A tyrosine on a strand of the target, a T9SS type A sorting domain-containing protein from a Calditrichota bacterium, marks a site that also takes in nearby leucines and an acidic loop.

The target sequence is: MFATDAESFYILKFDSTATAIEADPQLPEAVVLQRNYPNPFNPSTTIEFSLPKHYDAELNIFDAQGRMVETLLADRLSAGTYQVEWNAARYASGVYFYQLRLRDSGAGAAPKIVETRKLLFLK

The starting design, a minibinder of 66 residues, is: DPIRRFSVIAEITLGGRTILRVRQRYRARRSRYRRQLRRRRRRMRALFEDMAARRGARLRVYVEDD

Co-folded model of the target and the binder:
């Protein structure tokens, strides 16, 4: 139960000022890492993901041997829908992987969310 | 006072290419709509200006009516 509409069930004492949220965010419901597009790609692809809240986020690219070849994003991110471009022109054609790693900033030793998907770069 | 929907978008562009785009969606009462557009645009800029600067990239923030 989230706080964005928590006041909707306290109707006995409400007027518009008691529930006045100046703007109500429409947040994603969950972490979702989408399939990249286009795939296969040459030389650029878009990686899309959604965040329901703040996270410390990393988006990393690995080669077929599991070696990290690039970090596309390493920042604290707010809730929202994100699109990140990868330009692979300097790399060899082949299979790569993109990995979204998320840590909950507010929970200390918070659980880590890790999602990984495959890319196909064809020059 | 009807509800209006809008999105605030930040785009980070390097060398004429958009390398990152983020969308945050909102609802607001029509009577507060214009003020909320300005406020949410300003906040989005504040959230991403350091990221753009660290990358040597340009930040553009704008609003779309949904």
């Amino acid at each position: 139960m989230f706080a964005t509409d928590a006041e909707s069930f306290y109707i006995l004492k409400f007027d518009s000022t008691a529930t006045a949220i100046e703007a109500d965010p429409q947040l994603p419901e969950a972490v979702v890492l989408q399939r990249n597009y286009p795939n296969p790609f040459n030389p650029s692809t878009t990686i899309e993901f959604s965040l329901p809240k703040h996270y410390d986020a990393e988006l990393n690219i690995f080669d077929a041997q599991g070696r990290m070849v690039e970090t596309l994003l390493a920042d604290r991110l707010s809730a929202g829908t994100y699109q990140v471009e990868w330009n692979a022109a300097r790399y060899a054609s082949g299979v790569y992987f993109y990995q979204l790693r998320l840590r909950d900033s507010g929970a200390g030793a918070a659980p880590k969310i890790v999602e990984t998907r495959k890319l196909l770069f064809l020059k | 006072d009807p509800i209006r929907r809008f999105s605030v978008i930040a785009e980070i562009t390097l060398g004429g290419r958009t390398i990152l785009r983020v969308r945050q969606r909102y609802r607001a009462r029509r009577s507060r709509y214009r003020r909320q557009l300005r406020r949410r645009r300003r906040r989005m800029r504040a959230l991403f200006e350091d990221m753009a600067a660290r990358r040597g990239a340009r930040l553009r923030v704008y609003v779309e009516d949904d």

That tyrosine is the target's Y82, and binder V22 and F48 rest against it. The binder's second strand makes backbone hydrogen bonds with target T81, Q83 and E85, then with D24 and Q26 in the acidic loop. Its first helix reaches from target E22 to L73 and D75.

Every structure and every verdict on binding here comes from prediction, not measurement. Each variant applies its replacements to the working design, the best binder so far.

## Positions 19, 20 and 54

What happens with I to T at position 19, L to F at 20 and R to Y at 54? Predicted binding is greatly reduced. Beforehand, strand residue I19 pairs with the backbone of target E85, L20 grazes target V84, and helix residue R54 forms a salt bridge with target D75. The variant cannot be placed reliably, so its contacts offer no explanation.

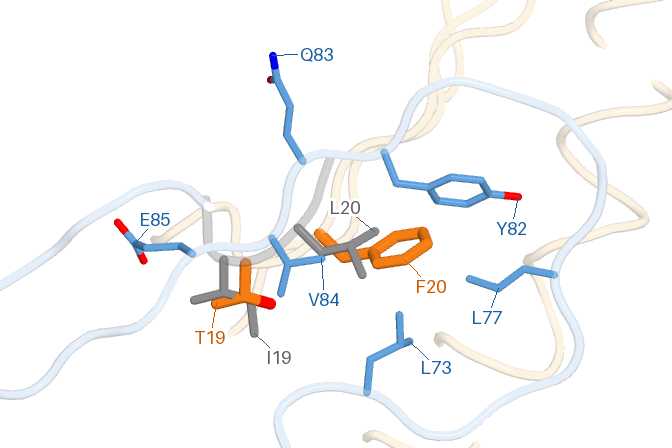
L to F at 20 and I to T at 19 appear near target Y82, V84 and E85, with old side chains gray, new ones orange and target residues blue. The close-ups each come from a single predicted structure, whose polar contacts are dashed; the text follows the consensus of the predictions, so the two can differ.

## Positions 21, 25 and 36

How does the binder fare with R to N at position 21, R to Q at 25 and Q to Y at 36? It comes out far behind in the prediction. On the helix, Y36 adds hydrogen bonds to the backbone of target I21 and E22. Both strand positions stay paired, but they lose a side-chain hydrogen bond to target Q83 and packing against Q26. New contacts do not guarantee a net gain.

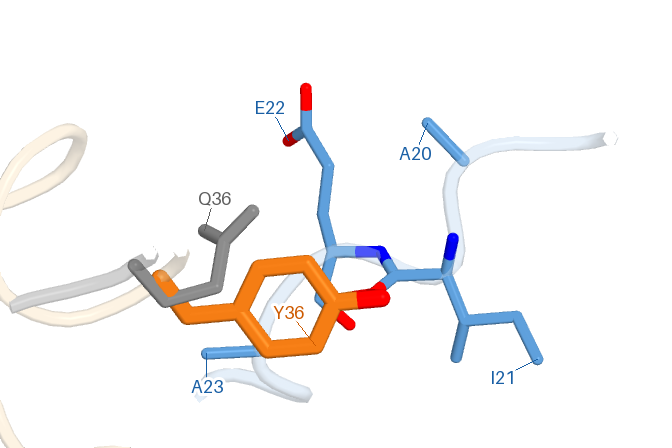
Q to Y at 36 is shown beside target I21, E22 and A23.

## Positions 21, 27 and 51

What of R to H at position 21, R to D at 27 and M to N at 51? The set is computed to be strongly unfavorable, and no dependable complex emerges. Binder R27 originally forms a salt bridge with target D24, which aspartate might repel, while M51 lies against target L73, which may suit a polar asparagine poorly.

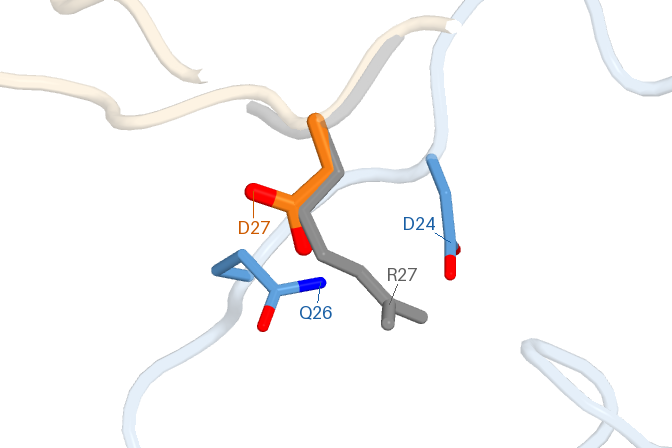
R to D at 27 is laid onto the earlier pose beside target D24 and Q26.

## Positions 27, 32 and 55

Where do R to M at position 27, R to Y at 32 and R to N at 55 lead? Predicted binding is reduced. M27 keeps the backbone bond to target D24 but cannot form the salt bridge, and N55 gives up the hydrogen bond to target L72. Y32 settles against target E22, apparently too little to compensate.

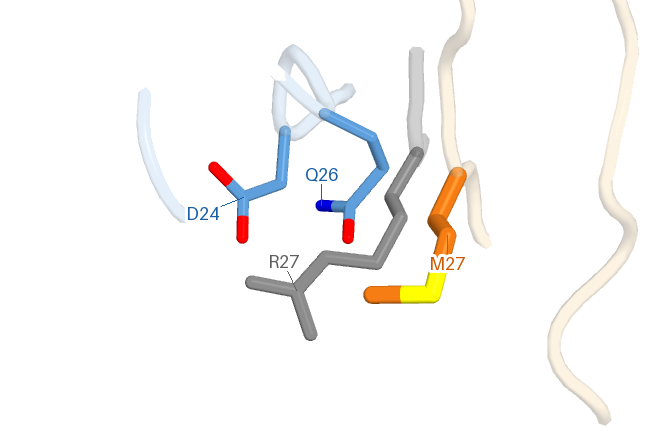
R to M at 27 is shown with target D24 and Q26.

## Positions 19, 27 and 55

What follows from I to F at position 19 and R to L at both 27 and 55? The variant comes out behind in the prediction. F19 gains packing against target V84, but the salt bridge to target D24 and the bond to L72 vanish again. The repetition suggests that at least one of these arginines matters.

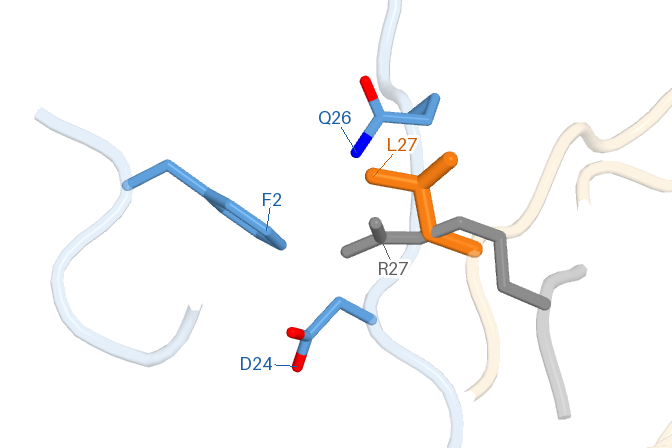
R to L at 27 appears near target F2, D24 and Q26.

## Positions 24, 25 and 55

How about Q to Y at position 24, with R to K at both 25 and 55? This is computed to be unfavorable. Y24 retains hydrogen bonds to target S78 and A79, and K55 pairs with target D75. However, the binder shifts: T18 replaces I19 as the partner of target E85, and R27 loses both its bonds to target D24.

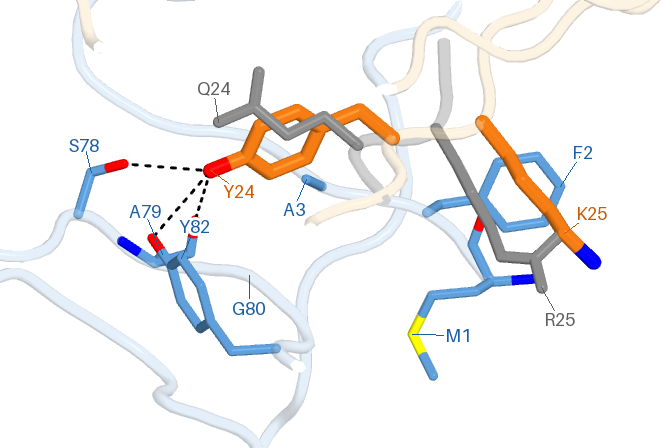
Q to Y at 24 and R to K at 25 are drawn with target F2, S78, A79 and G80.

## Positions 25, 27 and 55

What would you expect from R to H at positions 25 and 55 and R to P at 27? Predicted binding is sharply reduced. H55 bonds to target D75, but the binder moves and its strand loses pairing with target D24, Q26 and E85. Proline has no backbone NH to donate, so it plausibly contributes to that disruption.

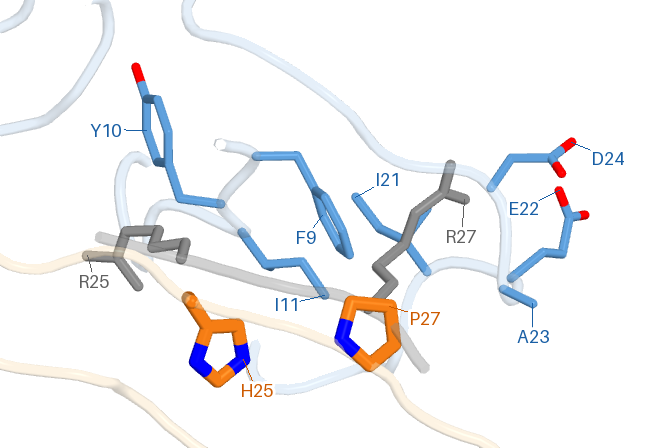
R to P at 27 and R to H at 25 are shown with target I21 through D24.

## Positions 20, 25 and 47

What comes of L to F at position 20, R to K at 25 and L to E at 47? Predicted binding is improved, and this becomes the working design.

Where L20 only grazes the surface, the larger ring of F20 lies against target L73, Y82 and V84, a hydrophobic patch. On the helix, E47 turns a glancing contact into hydrogen bonds with the side chain and backbone of target S78. K25 preserves pairing with target Q26, though R21 loses its side-chain bond to target Q83. Either F20 or E47 could explain the gain. Since F20 also appears in the first variant, that setback probably involves its companions there.

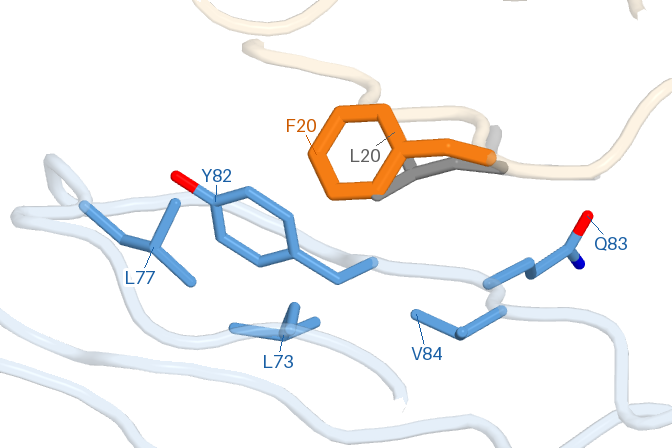
L to F at 20 is shown among target L73, Y82 and V84.

## Positions 5, 21 and 27

What happens with R to L at positions 5 and 27 and R to I at 21? The variant falls far behind the new working design in the prediction. Backbone bonds to target Q83 and D24 survive, but L27 cannot keep the salt bridges to target E7 and D24, and L5 loses a faint contact. Removing positive charge near an acidic surface is a likely cost.

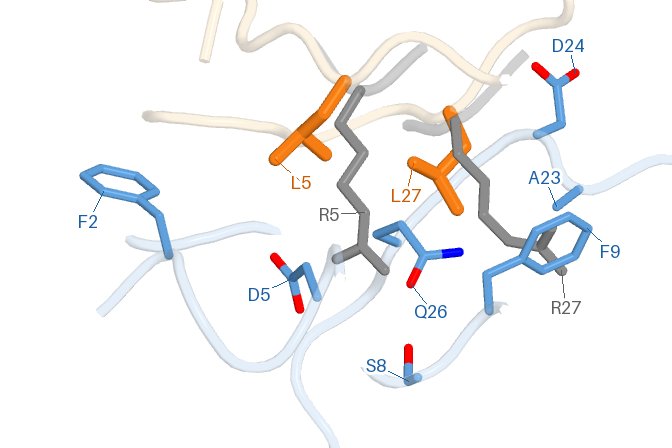
R to L at 27 and at 5 appear with target D5, D24 and Q26.

## Positions 28, 40 and 57

How do A to V at position 28, R to L at 40 and A to G at 57 fare? They come out ahead in the prediction, and all are carried forward. V28 rests on target A23 as alanine does, position 40 still only brushes that residue, and loop position 57 makes no lasting contact. Valine's preference for strands may help, but the contacts do not explain the gain.

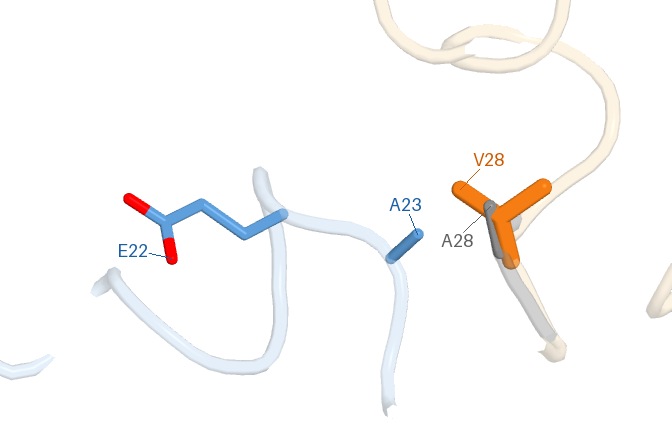
A to V at 28 is shown beside target E22 and A23.

## Positions 23, 36 and 63

What about R to E at position 23, Q to V at 36 and V to A at 63? Predicted binding is essentially unchanged, so the working design stays. Position 23 holds target T81 through its backbone, which may be why a charge reversal is tolerated. V36 trades contact with target A23 for I21, and position 63 lies outside the interface.

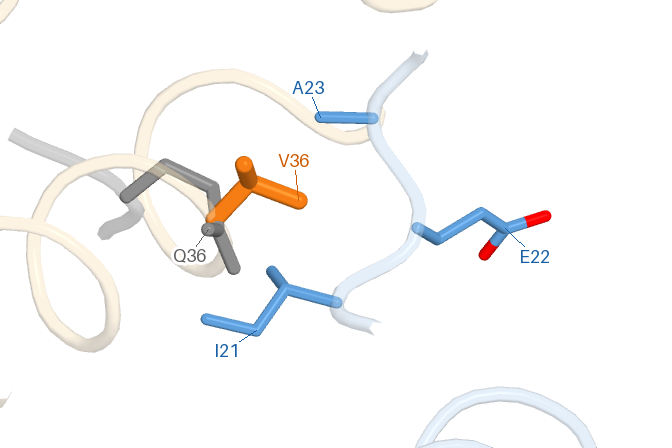
Q to V at 36 is drawn with target I21, E22 and A23.

## Positions 6, 25 and 26

Where do F to Y at position 6, K to I at 25 and Y to A at 26 leave the binder? It lands far behind in the prediction. Alanine removes the ring that lies on target A23 and P25, the binder shifts, and pairing with target D24 and Q26 is lost. Binder Y26 may brace this end of the strand, although no variant isolates it.

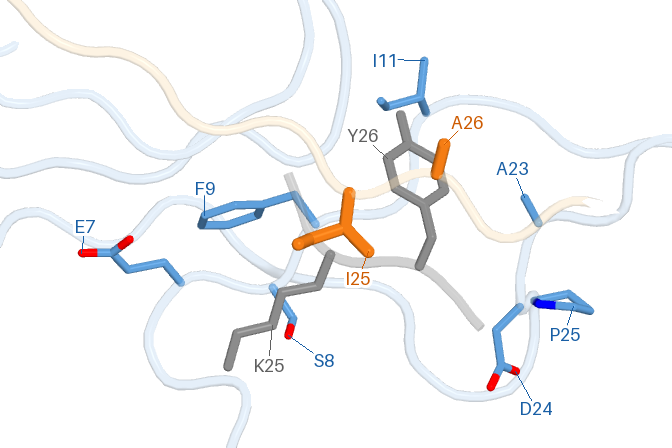
K to I at 25 and Y to A at 26 appear with target E7, I11, A23 and P25.

## Positions 18, 34 and 43

What is the effect of T to I at position 18, R to D at 34 and R to E at 43? The prediction is about level, and none is kept. Position 18 still only skims target E85, and neither helix position engages the target before or after. The cost of losing an arginine seems to depend on where it sits.

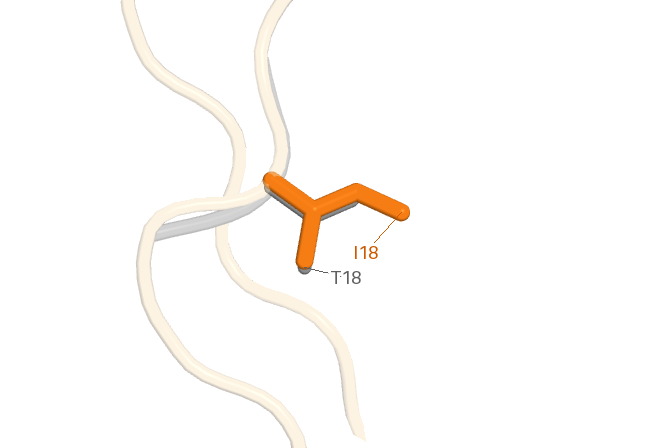
T to I at 18 is shown with no target residue close enough to draw.

## Positions 25, 28 and 32

What do K to R at position 25, V to A at 28 and R to A at 32 do? They leave predicted binding about unchanged, and the working design stands. The two reversions preserve contacts with target Q26 and A23, while position 32 remains marginal. This cautions against crediting V28 alone for the earlier gain.

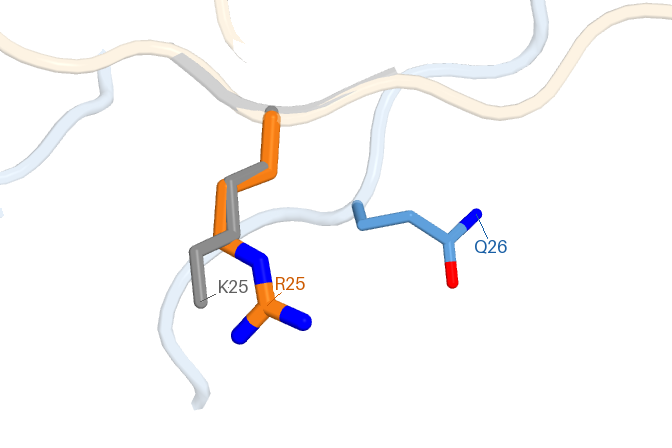
K to R at 25 is shown beside target Q26.

## Positions 24, 32 and 36

How does the interface respond to Q to Y at position 24, R to L at 32 and Q to E at 36? The combination is computed to be highly unfavorable. Y24 bonds to target Y82 and L32 meets target I21, but the bonds from position 24 to target S78 and A79 disappear, and binder F48 leaves target Y82. E36 also brings negative charge close to target E22, probably adding repulsion.

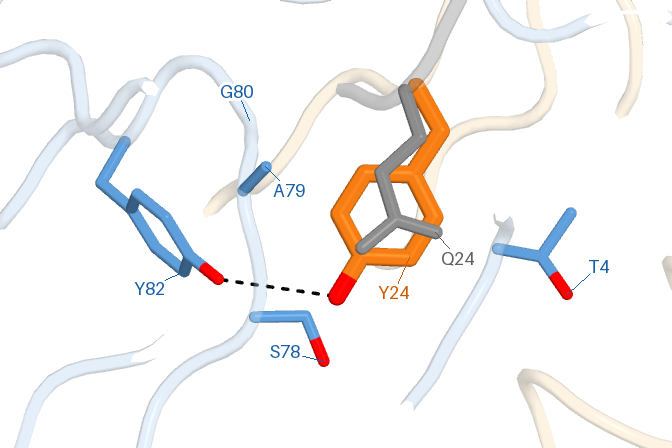
Q to Y at 24 appears among target S78, A79, G80 and Y82.

## Positions 32, 51 and 54

What results from R to Q at position 32, M to E at 51 and R to E at 54? Predicted binding is reduced. Q32 gains contact with target I21, but E54 loses the salt bridge to target D75. E51 exchanges packing on target L73 for a like charge beside target D75, so this stretch of helix seems a poor place for acids.

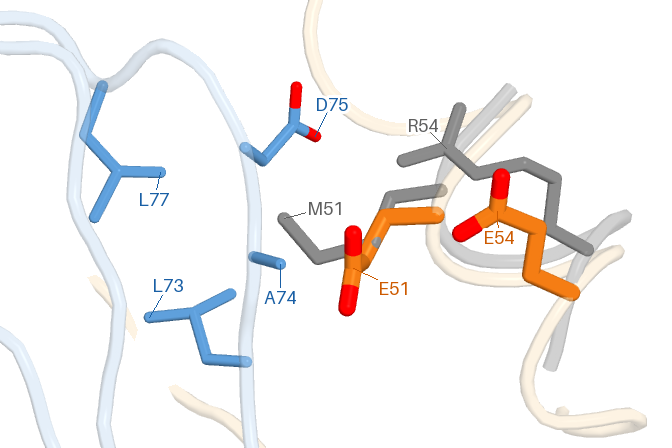
M to E at 51 and R to E at 54 are drawn with target L73 and D75.

## What the predictions favor

The best design overall carries L to F at 20, R to K at 25, A to V at 28, R to L at 40, L to E at 47 and A to G at 57.

Its sequence is: DPIRRFSVIAEITLGGRTIFRVRQKYRVRRSRYRRQLRRLRRRMRAEFEDMAARRGGRLRVYVEDD

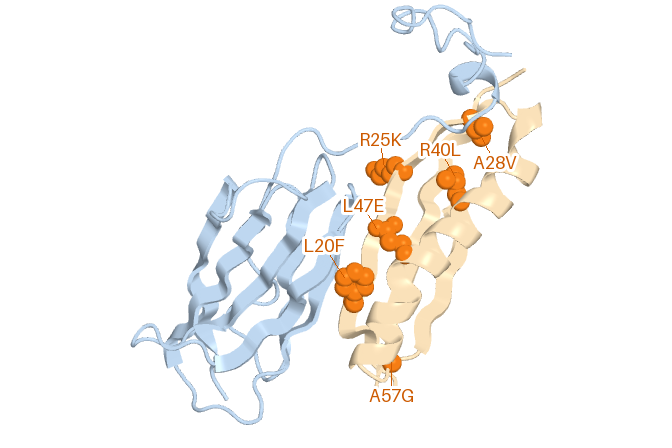
The whole complex shows the target in pale blue and the binder in pale orange, with side chains that differ from the start as orange spheres.

Because replacements come in groups, individual preferences are inferences. The predictions favor a binder strand whose positions 19, 21, 23, 25 and 27 pair with the backbone of target E85, Q83, T81, Q26 and D24. Around target L73, Y82 and V84, they favor hydrophobic side chains, supplied by binder F20, V22, F48 and M51. Near target S78 they favor hydrogen-bonding groups such as binder Q24 and E47, and over target A23 and P25 a ring such as binder Y26.

Positive charge is favored where it meets an acid: binder R27 at target D24, and binder R54 and R55 at target D75. Binder R17 likewise meets target E85, though it is never varied. The predictions argue against proline in the pairing strand, an uncharged or acidic residue at 27, tyrosine at 24, a small residue at 26, and acids facing target E22 or D75.